Designing a minibinder against an Asgard DUF2283 protein

Let's begin with a histidine. It sits on a loop just past the end of a strand, and it is the only histidine in our target sequence, which comes from a DUF2283 domain-containing protein of the Asgard group. Its ring can make hydrogen bonds at the edges and nonpolar contacts across the face.

Here is the target: MAELGRNVLYKIENDRLFLEIDLKAEKTPSKSGKSLIIASTHGNKRIFQDQEIFLGLNLYERVQQKKEE

And here is our starting design, a minibinder of 93 residues: NNKKKVLLRIVRRPGSIAAYLEDENGNPLFVEEVRRGPGGITVAQLDEIIRILRERLNLTEDDADAIENAIMQLDELEDEEEEQQFYYYAYAQ

This is the structural model for those sequences.
């Protein structure tokens, strides 16, 4: 598998996209400090050499627990 | 009746980040643009754009967190990169 940003591995097999993200990877505080970033593509990333198909994702953990609704 | 669904686009341009609201027919409703300084947008700028969006949209705390993180992700791009954007559906208020 190849990297598609920080802590995001991908591969394409038979027209299917597979992603692998390590949930135990080092986390980084967001600029606002409200989130811990686990994985990020740092914007939209091309997944094919010859096609205009892009993936953008951000996986994060909230720093403070939301009150019960 | 039911609130109307709108499209929120968060767009990174060289030197700025802009938020656009469009109705279901694609008509522009609102735009807010923030100019980036040497270190990107500040936390104060980020808080202000989120505050403005919450005034116009019925956003949960989870929605606001997601939009904030998307803005910060776009803010990490270099100015030489192509213009990029993220999309969200939301309800106007």
């Amino acid at each position: 598998m190849a990297e598609l940003g920080r802590n995001v591995l991908y591969k394409i097999e038979n027209d299917r996209l597979f992603l692998e993200i390590d949930l135990k990877a080092e986390k980084t505080p967001s600029k606002s400090g409200k989130s811990l970033i686990i994985a990020s593509t740092h914007g939209n990333k091309r997944i094919f050499q010859d096609q205009e198909i892009f993936l953008g994702l951000n996986l994060y953990e909230r720093v403070q627990q939301k009150k019960e609704e | 009746n039911n609130k109307k669904k709108v499209l929120l686009r968060i767009v990174r341009r060289p030197g700025s980040i802009a938020a656009y609201l469009e109705d279901e027919n694609g008509n522009p409703l609102f735009v807010e643009e923030v100019r980036r300084g040497p270190g990107g947008i500040t936390v104060a700028q980020l808080d202000e754009i989120i505050r403005i969006l919450r005034e116009r949209l019925n956003l949960t705390e989870d929605d606001a967190d997601a939009i904030e993180n998307a803005i910060m992700q776009l803010d990490e791009l270099e100015d030489e990169e192509e213009e990029q954007q993220f999309y969200y559906y939301a309800y106007a208020q």

Every structure and outcome we discuss comes from computation, with nothing measured at the bench. Each trial alters the best design so far, and substitutions always refer to the binder. At the outset, the binder cannot be placed on the target with any confidence.

Trial 1. Grafting F86P onto the starting design loosens its predicted grip on the target. Position 86 lies in the binder's fourth strand, and proline, which lacks a backbone NH, generally suits strands poorly. That may be the trouble, but neither version docks reliably, so we have no contacts to consult. We keep Phe86.

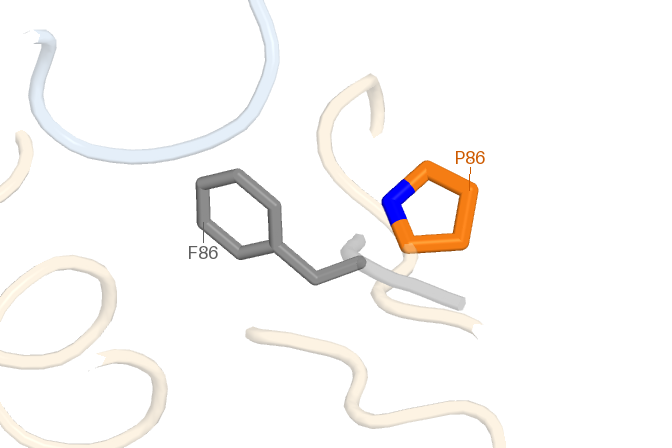
F86P, with the old binder laid onto the new pose, the old side chain gray and the new one orange; target residues, blue in these close-ups, are too distant to appear here. Throughout, dashed lines are the polar contacts of just the one model drawn; only those that persist from model to model count as bonds in the text.

Trial 2. The E76Y variant is predicted to bind about as tightly as the best design so far. An acid on the binder's second helix becomes an aromatic residue, yet the binder still finds no definite seat on the target. Glu76 stays.

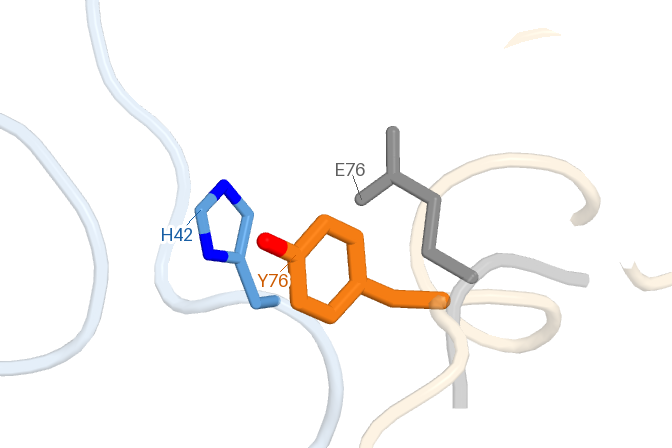
E76Y, shown with the target's His42.

Trial 3. Given D62L, we would expect binding to be essentially unaltered. This also takes a negative charge off the second helix, now in favor of an aliphatic side chain. The placement is uncertain before and after, and we keep Asp62.

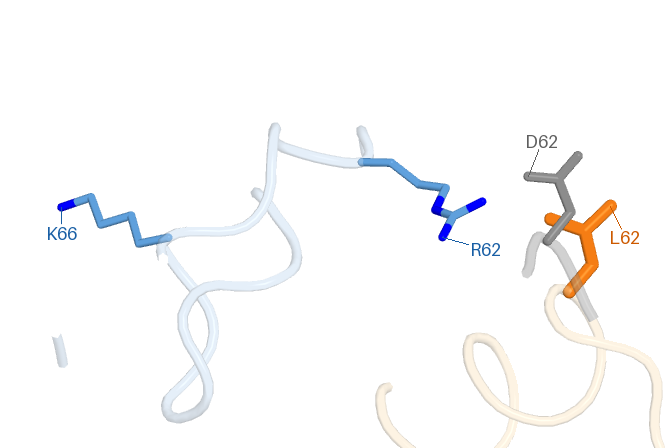
D62L, shown with the target's Arg62 and Lys66.

Trial 4. When it comes to D47M/E61G, predicted binding suffers. The binder's first and second helices each lose an acid. Glycine may make the second helix less stable, but we have no trustworthy contacts and cannot separate the substitutions. Both are dropped.

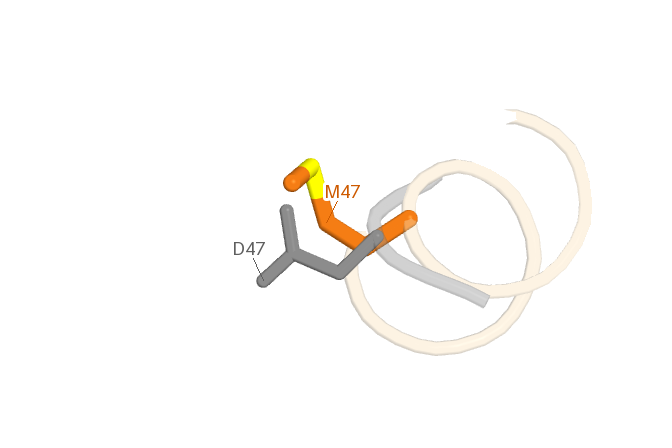
D47M, with the old binder laid onto the new pose and no target residue near enough to draw.

Trial 5. The thing to know about A66L is that it weakens the modelled interaction. A small side chain on the second helix becomes a bulky one. With the complex still ill defined, contacts cannot explain the result, and we stay with the starting design.

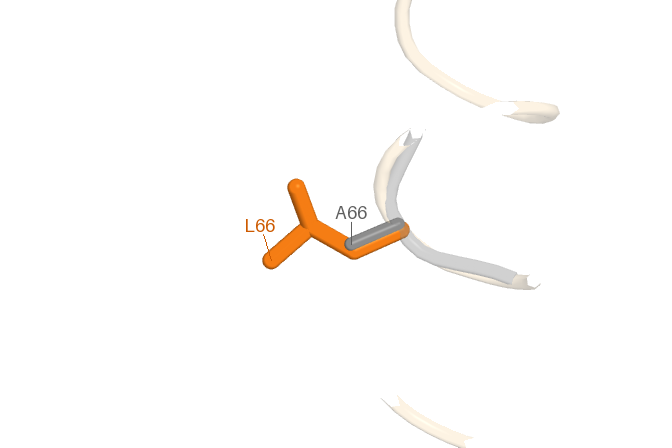
A66L, with the old binder laid onto the new pose and no target residue in range.

Trial 6. Against the target, the F86Y variant is predicted to perform better than the best design so far. For the first time we have a credible complex. From the fourth strand, Tyr86 hydrogen bonds to the target's Ser40 and Asn58 and to the backbone of His42, Gly43 and Leu57. It also nestles against His42, Gly43, Gly56, Leu57 and Asn58. Tyrosine adds only a hydroxyl to phenylalanine, so we can infer that this pocket favors a ring with a polar tip. We carry F86Y forward.

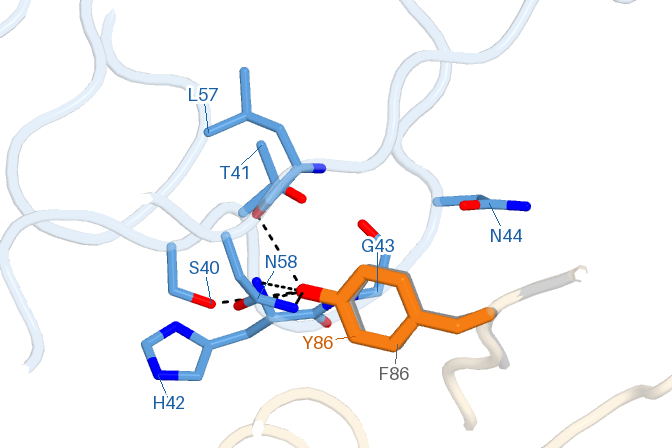
F86Y, with the old binder laid onto the new pose, among the target's Ser40, Thr41, His42, Gly43, Asn44, Leu57 and Asn58.

Trial 7. Grafting N69Y onto this design greatly loosens its predicted grip. Asn69, on the binder's second helix, hydrogen bonds to the target's Ser35 and rests against Tyr60. With tyrosine there, the binder no longer docks convincingly. The ring is probably too large for a spot that accommodates a short amide, and we keep Asn69.

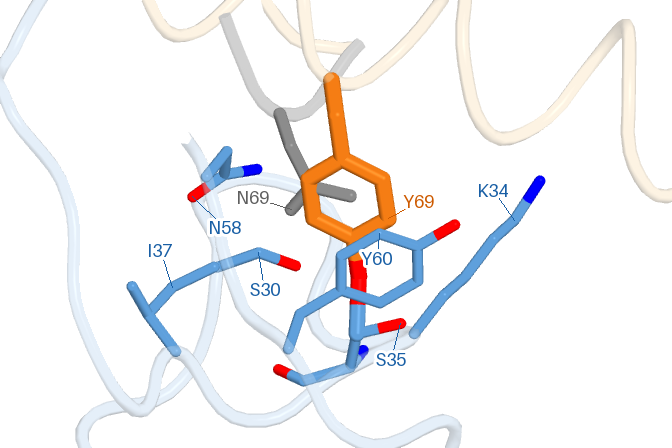
N69Y, shown with the target's Ser30, Lys34, Ser35, Ile37, Asn58 and Tyr60.

Trial 8. The Q73L variant is predicted to bind more tightly than the best design so far. Gln73, on the second helix, hydrogen bonds to the target's Ser40 and His42. Leucine gives up those bonds but still touches both residues, and adds Ile37 and Asn58. Meanwhile, the binder's Tyr86 loses its bond to the target's Leu57 backbone. Nonpolar contact with Ile37 seems to be worth the price, and we adopt Q73L.

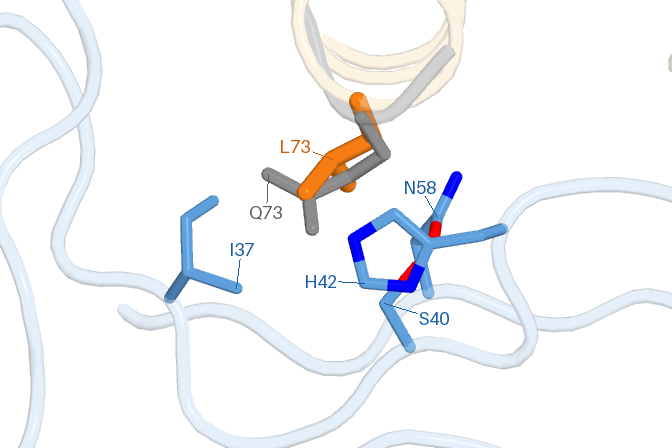
Q73L, shown with the target's Ile37, Ser40, His42 and Asn58.

Trial 9. Given D65Y/L77N, we would expect sharply diminished binding. Asp65, on the second helix, forms a salt bridge with the target's Arg62, while Leu77, in the binder's following loop, leans on the target's His42. The variant has no dependable placement. Losing the charge pair, the nonpolar contact or both could be responsible, and we take neither substitution.

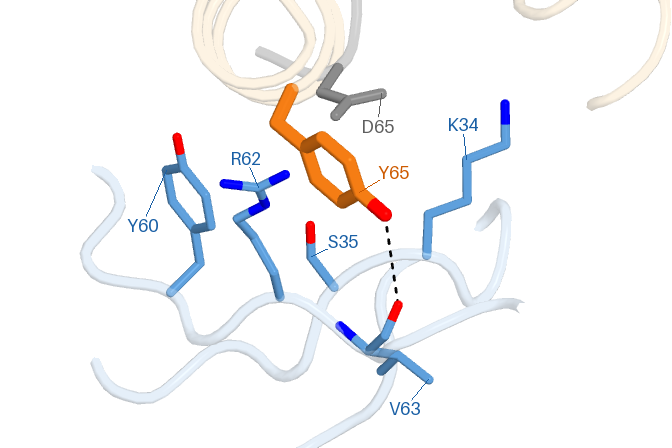
D65Y, shown with the target's Lys34, Ser35, Tyr60, Arg62 and Val63.

Trial 10. As for L74Q, predicted binding suffers badly. Leu74, on the second helix, only grazes the target's His42 and Gly43, yet with glutamine the whole arrangement becomes uncertain. Such light contacts don't explain that; perhaps leucine supports the binder's own fold. It stays.

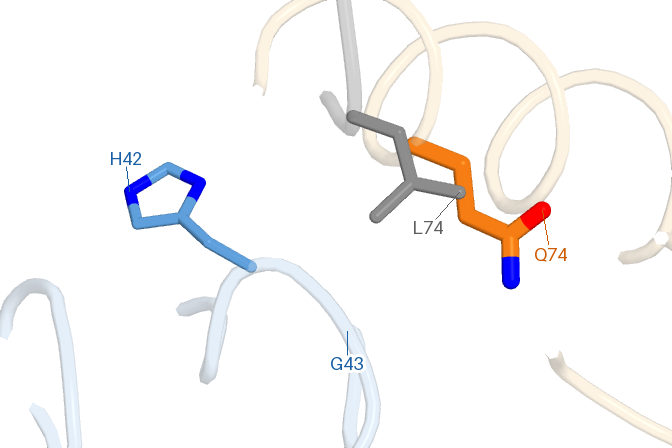
L74Q, shown with the target's His42 and Gly43.

Trial 11. The thing to know about G39Q/E68Q is that it greatly weakens the computed interaction. Gly39, in a binder loop, hydrogen bonds through its backbone to the target's Lys31. Glu68, on the second helix, hydrogen bonds to the target's Ser32 and forms a salt bridge with Lys34. The variant has no clear binding mode. The loop may need glycine's flexibility, or the helix its charge, but this trial can't tell us which. We discard both substitutions.

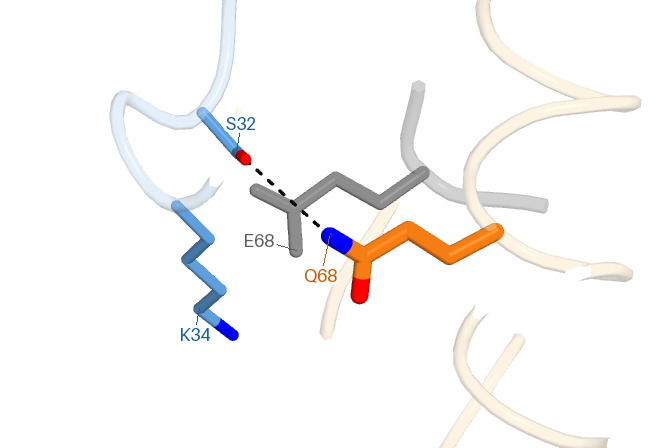
E68Q, shown with the target's Ser32 and Lys34.

Trial 12. Against the target, the E68R variant is predicted to perform far worse than the best design so far. Here position 68 changes alone, and reliable docking is again lost. The acid that paired with the target's Ser32 and Lys34 becomes a positive side chain, which the lysine would plausibly repel. We keep Glu68.

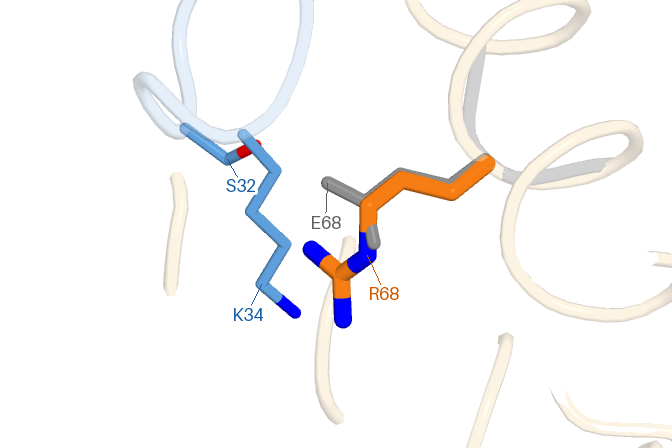
E68R, with the variant laid onto the earlier design's pose, beside the target's Ser32 and Lys34.

Trial 13. Grafting V43D onto the best design so far loosens its predicted grip severely. Val43, on the first helix, lies against the target's Lys31. You might expect an acid to pair with that lysine, but aspartate scarcely reaches it. A nonpolar neighbor may better suit the lysine's hydrocarbon stem, or the binder's own packing. Val43 stays.

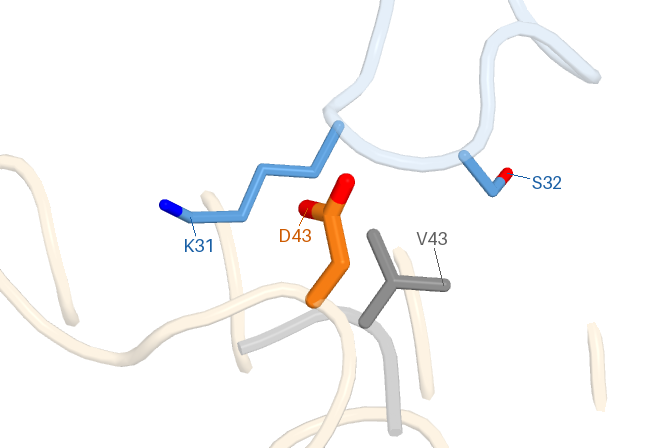
V43D, shown with the target's Lys31 and Ser32.

Trial 14. The M72S variant is predicted to bind more tightly than the best design so far. Met72, on the second helix, touches the target's Ser30 and Lys31. Serine keeps the Lys31 contact and adds a hydrogen bond to its backbone. Elsewhere, the binder's Leu46 now meets Lys31, and its Glu76 gains a salt bridge with the target's Arg6. A smaller side chain apparently lets the surfaces settle together. We carry M72S forward.

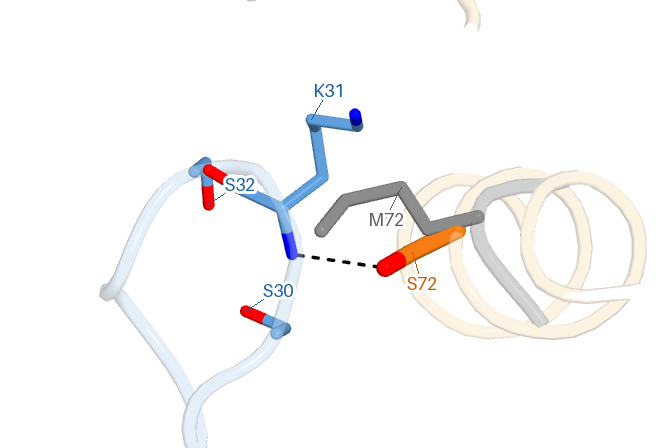
M72S, shown with the target's Ser30, Lys31 and Ser32.

Trial 15. Given D62Y/E76T, we would expect binding to be much diminished. The binder's Asp62 forms a salt bridge with the target's Arg62, and its Glu76 pairs with the target's Arg6 and hydrogen bonds to His42. Without these acids the complex becomes doubtful, though we can't apportion the blame. Both positions tolerate a substitution in the starting design, presumably because it has no settled interface to lose. We keep both acids.

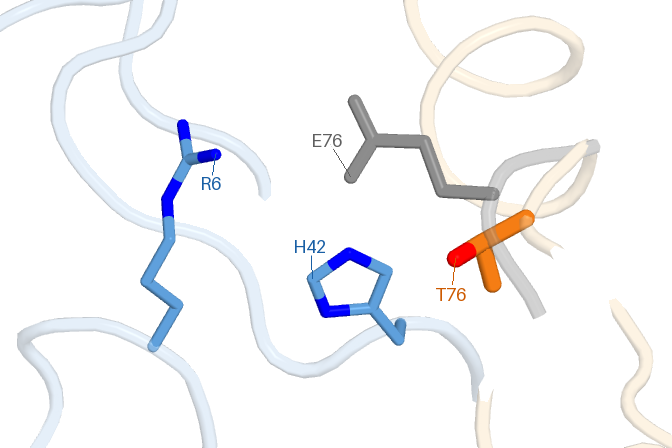
E76T, with the variant laid onto the earlier design's pose, beside the target's Arg6 and His42.

Trial 16. When it comes to S72Q, predicted binding suffers. Like serine, glutamine touches the target's Lys31 and bonds to its backbone, but the binder's Leu46 loses contact with that lysine. This contact is also absent with methionine, which suggests that small size matters here, beyond the hydrogen bond. Ser72 stays.

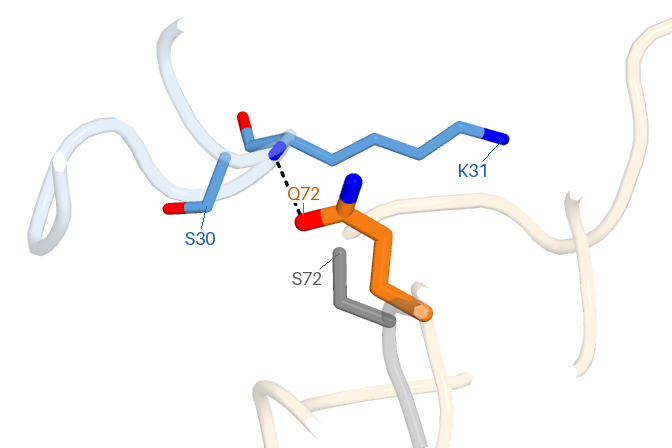
S72Q, shown with the target's Ser30 and Lys31.

Trial 17. The thing to know about L73V/Y87N is that it strengthens the predicted interaction. Val73 holds on to the target's Ile37 and Ser40 while letting go of His42 and Asn58. On the fourth strand, Tyr87 lies against the target's Asn44, which Asn87 merely brushes. The gains appear elsewhere: the binder's Ser72 now touches the target's Ser30, and its Tyr86 recovers the bond to the target's Leu57 backbone. Less bulk may allow a closer fit, though neither substitution can be credited alone. We keep both.

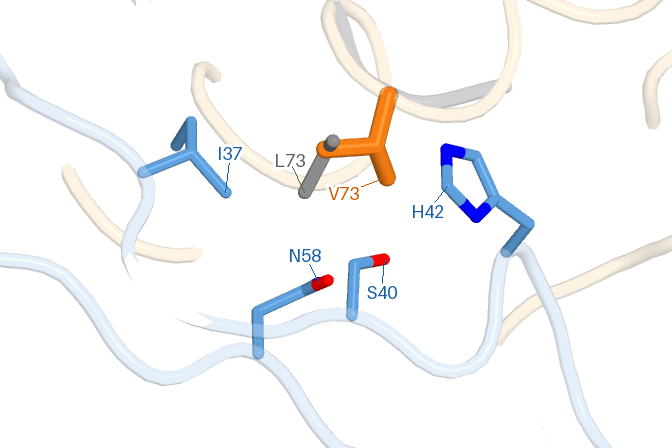
L73V, shown with the target's Ile37, Ser40, His42 and Asn58.

That brings us to the overall best design, M72S/Q73V/F86Y/Y87N, which has a confidently modelled interface and is predicted to bind far better than the start.

Here is its sequence: NNKKKVLLRIVRRPGSIAAYLEDENGNPLFVEEVRRGPGGITVAQLDEIIRILRERLNLTEDDADAIENAISVLDELEDEEEEQQYNYYAYAQ

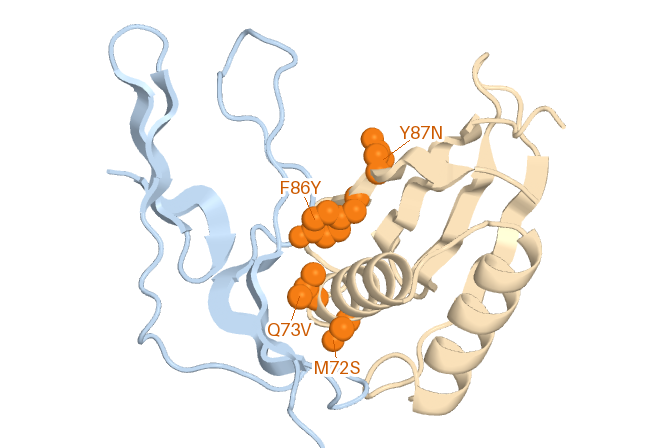
The whole final complex, with the target pale blue, the binder pale orange and the side chains that differ from the start as orange spheres.

So what does this target want from a binder? Above all, the predictions favor tyrosine at binder position 86, with its ring against the target's His42 loop and hydrogen bonds to Ser40, Thr41, Asn58 and the nearby backbone. Next door, the binder's Gln85 pairs backbone to backbone with the target's Asn44.

Along the second helix, they favor a short amide at 69 for the target's Ser35 and Tyr60, a small polar side chain at 72 for Ser30 and Lys31, and a compact nonpolar one at 73 for Ile37. They also favor keeping the surrounding acids: 62 and 65 for the target's Arg62, 68 for Lys34, 75 for Lys31 and 76 for His42. Of these, only 68 is tested alone in a docked design. The target's Lys31 is further held by the backbone of the binder's Gly39 and Ile41, and by its Leu46.

Finally, the predictions argue against proline or phenylalanine at 86, a large ring at 69, long side chains at 72 and a positive charge at 68. They also discourage polar replacements for the binder's Val43 and Leu74, and possibly Leu77, even where contact with the target looks slight.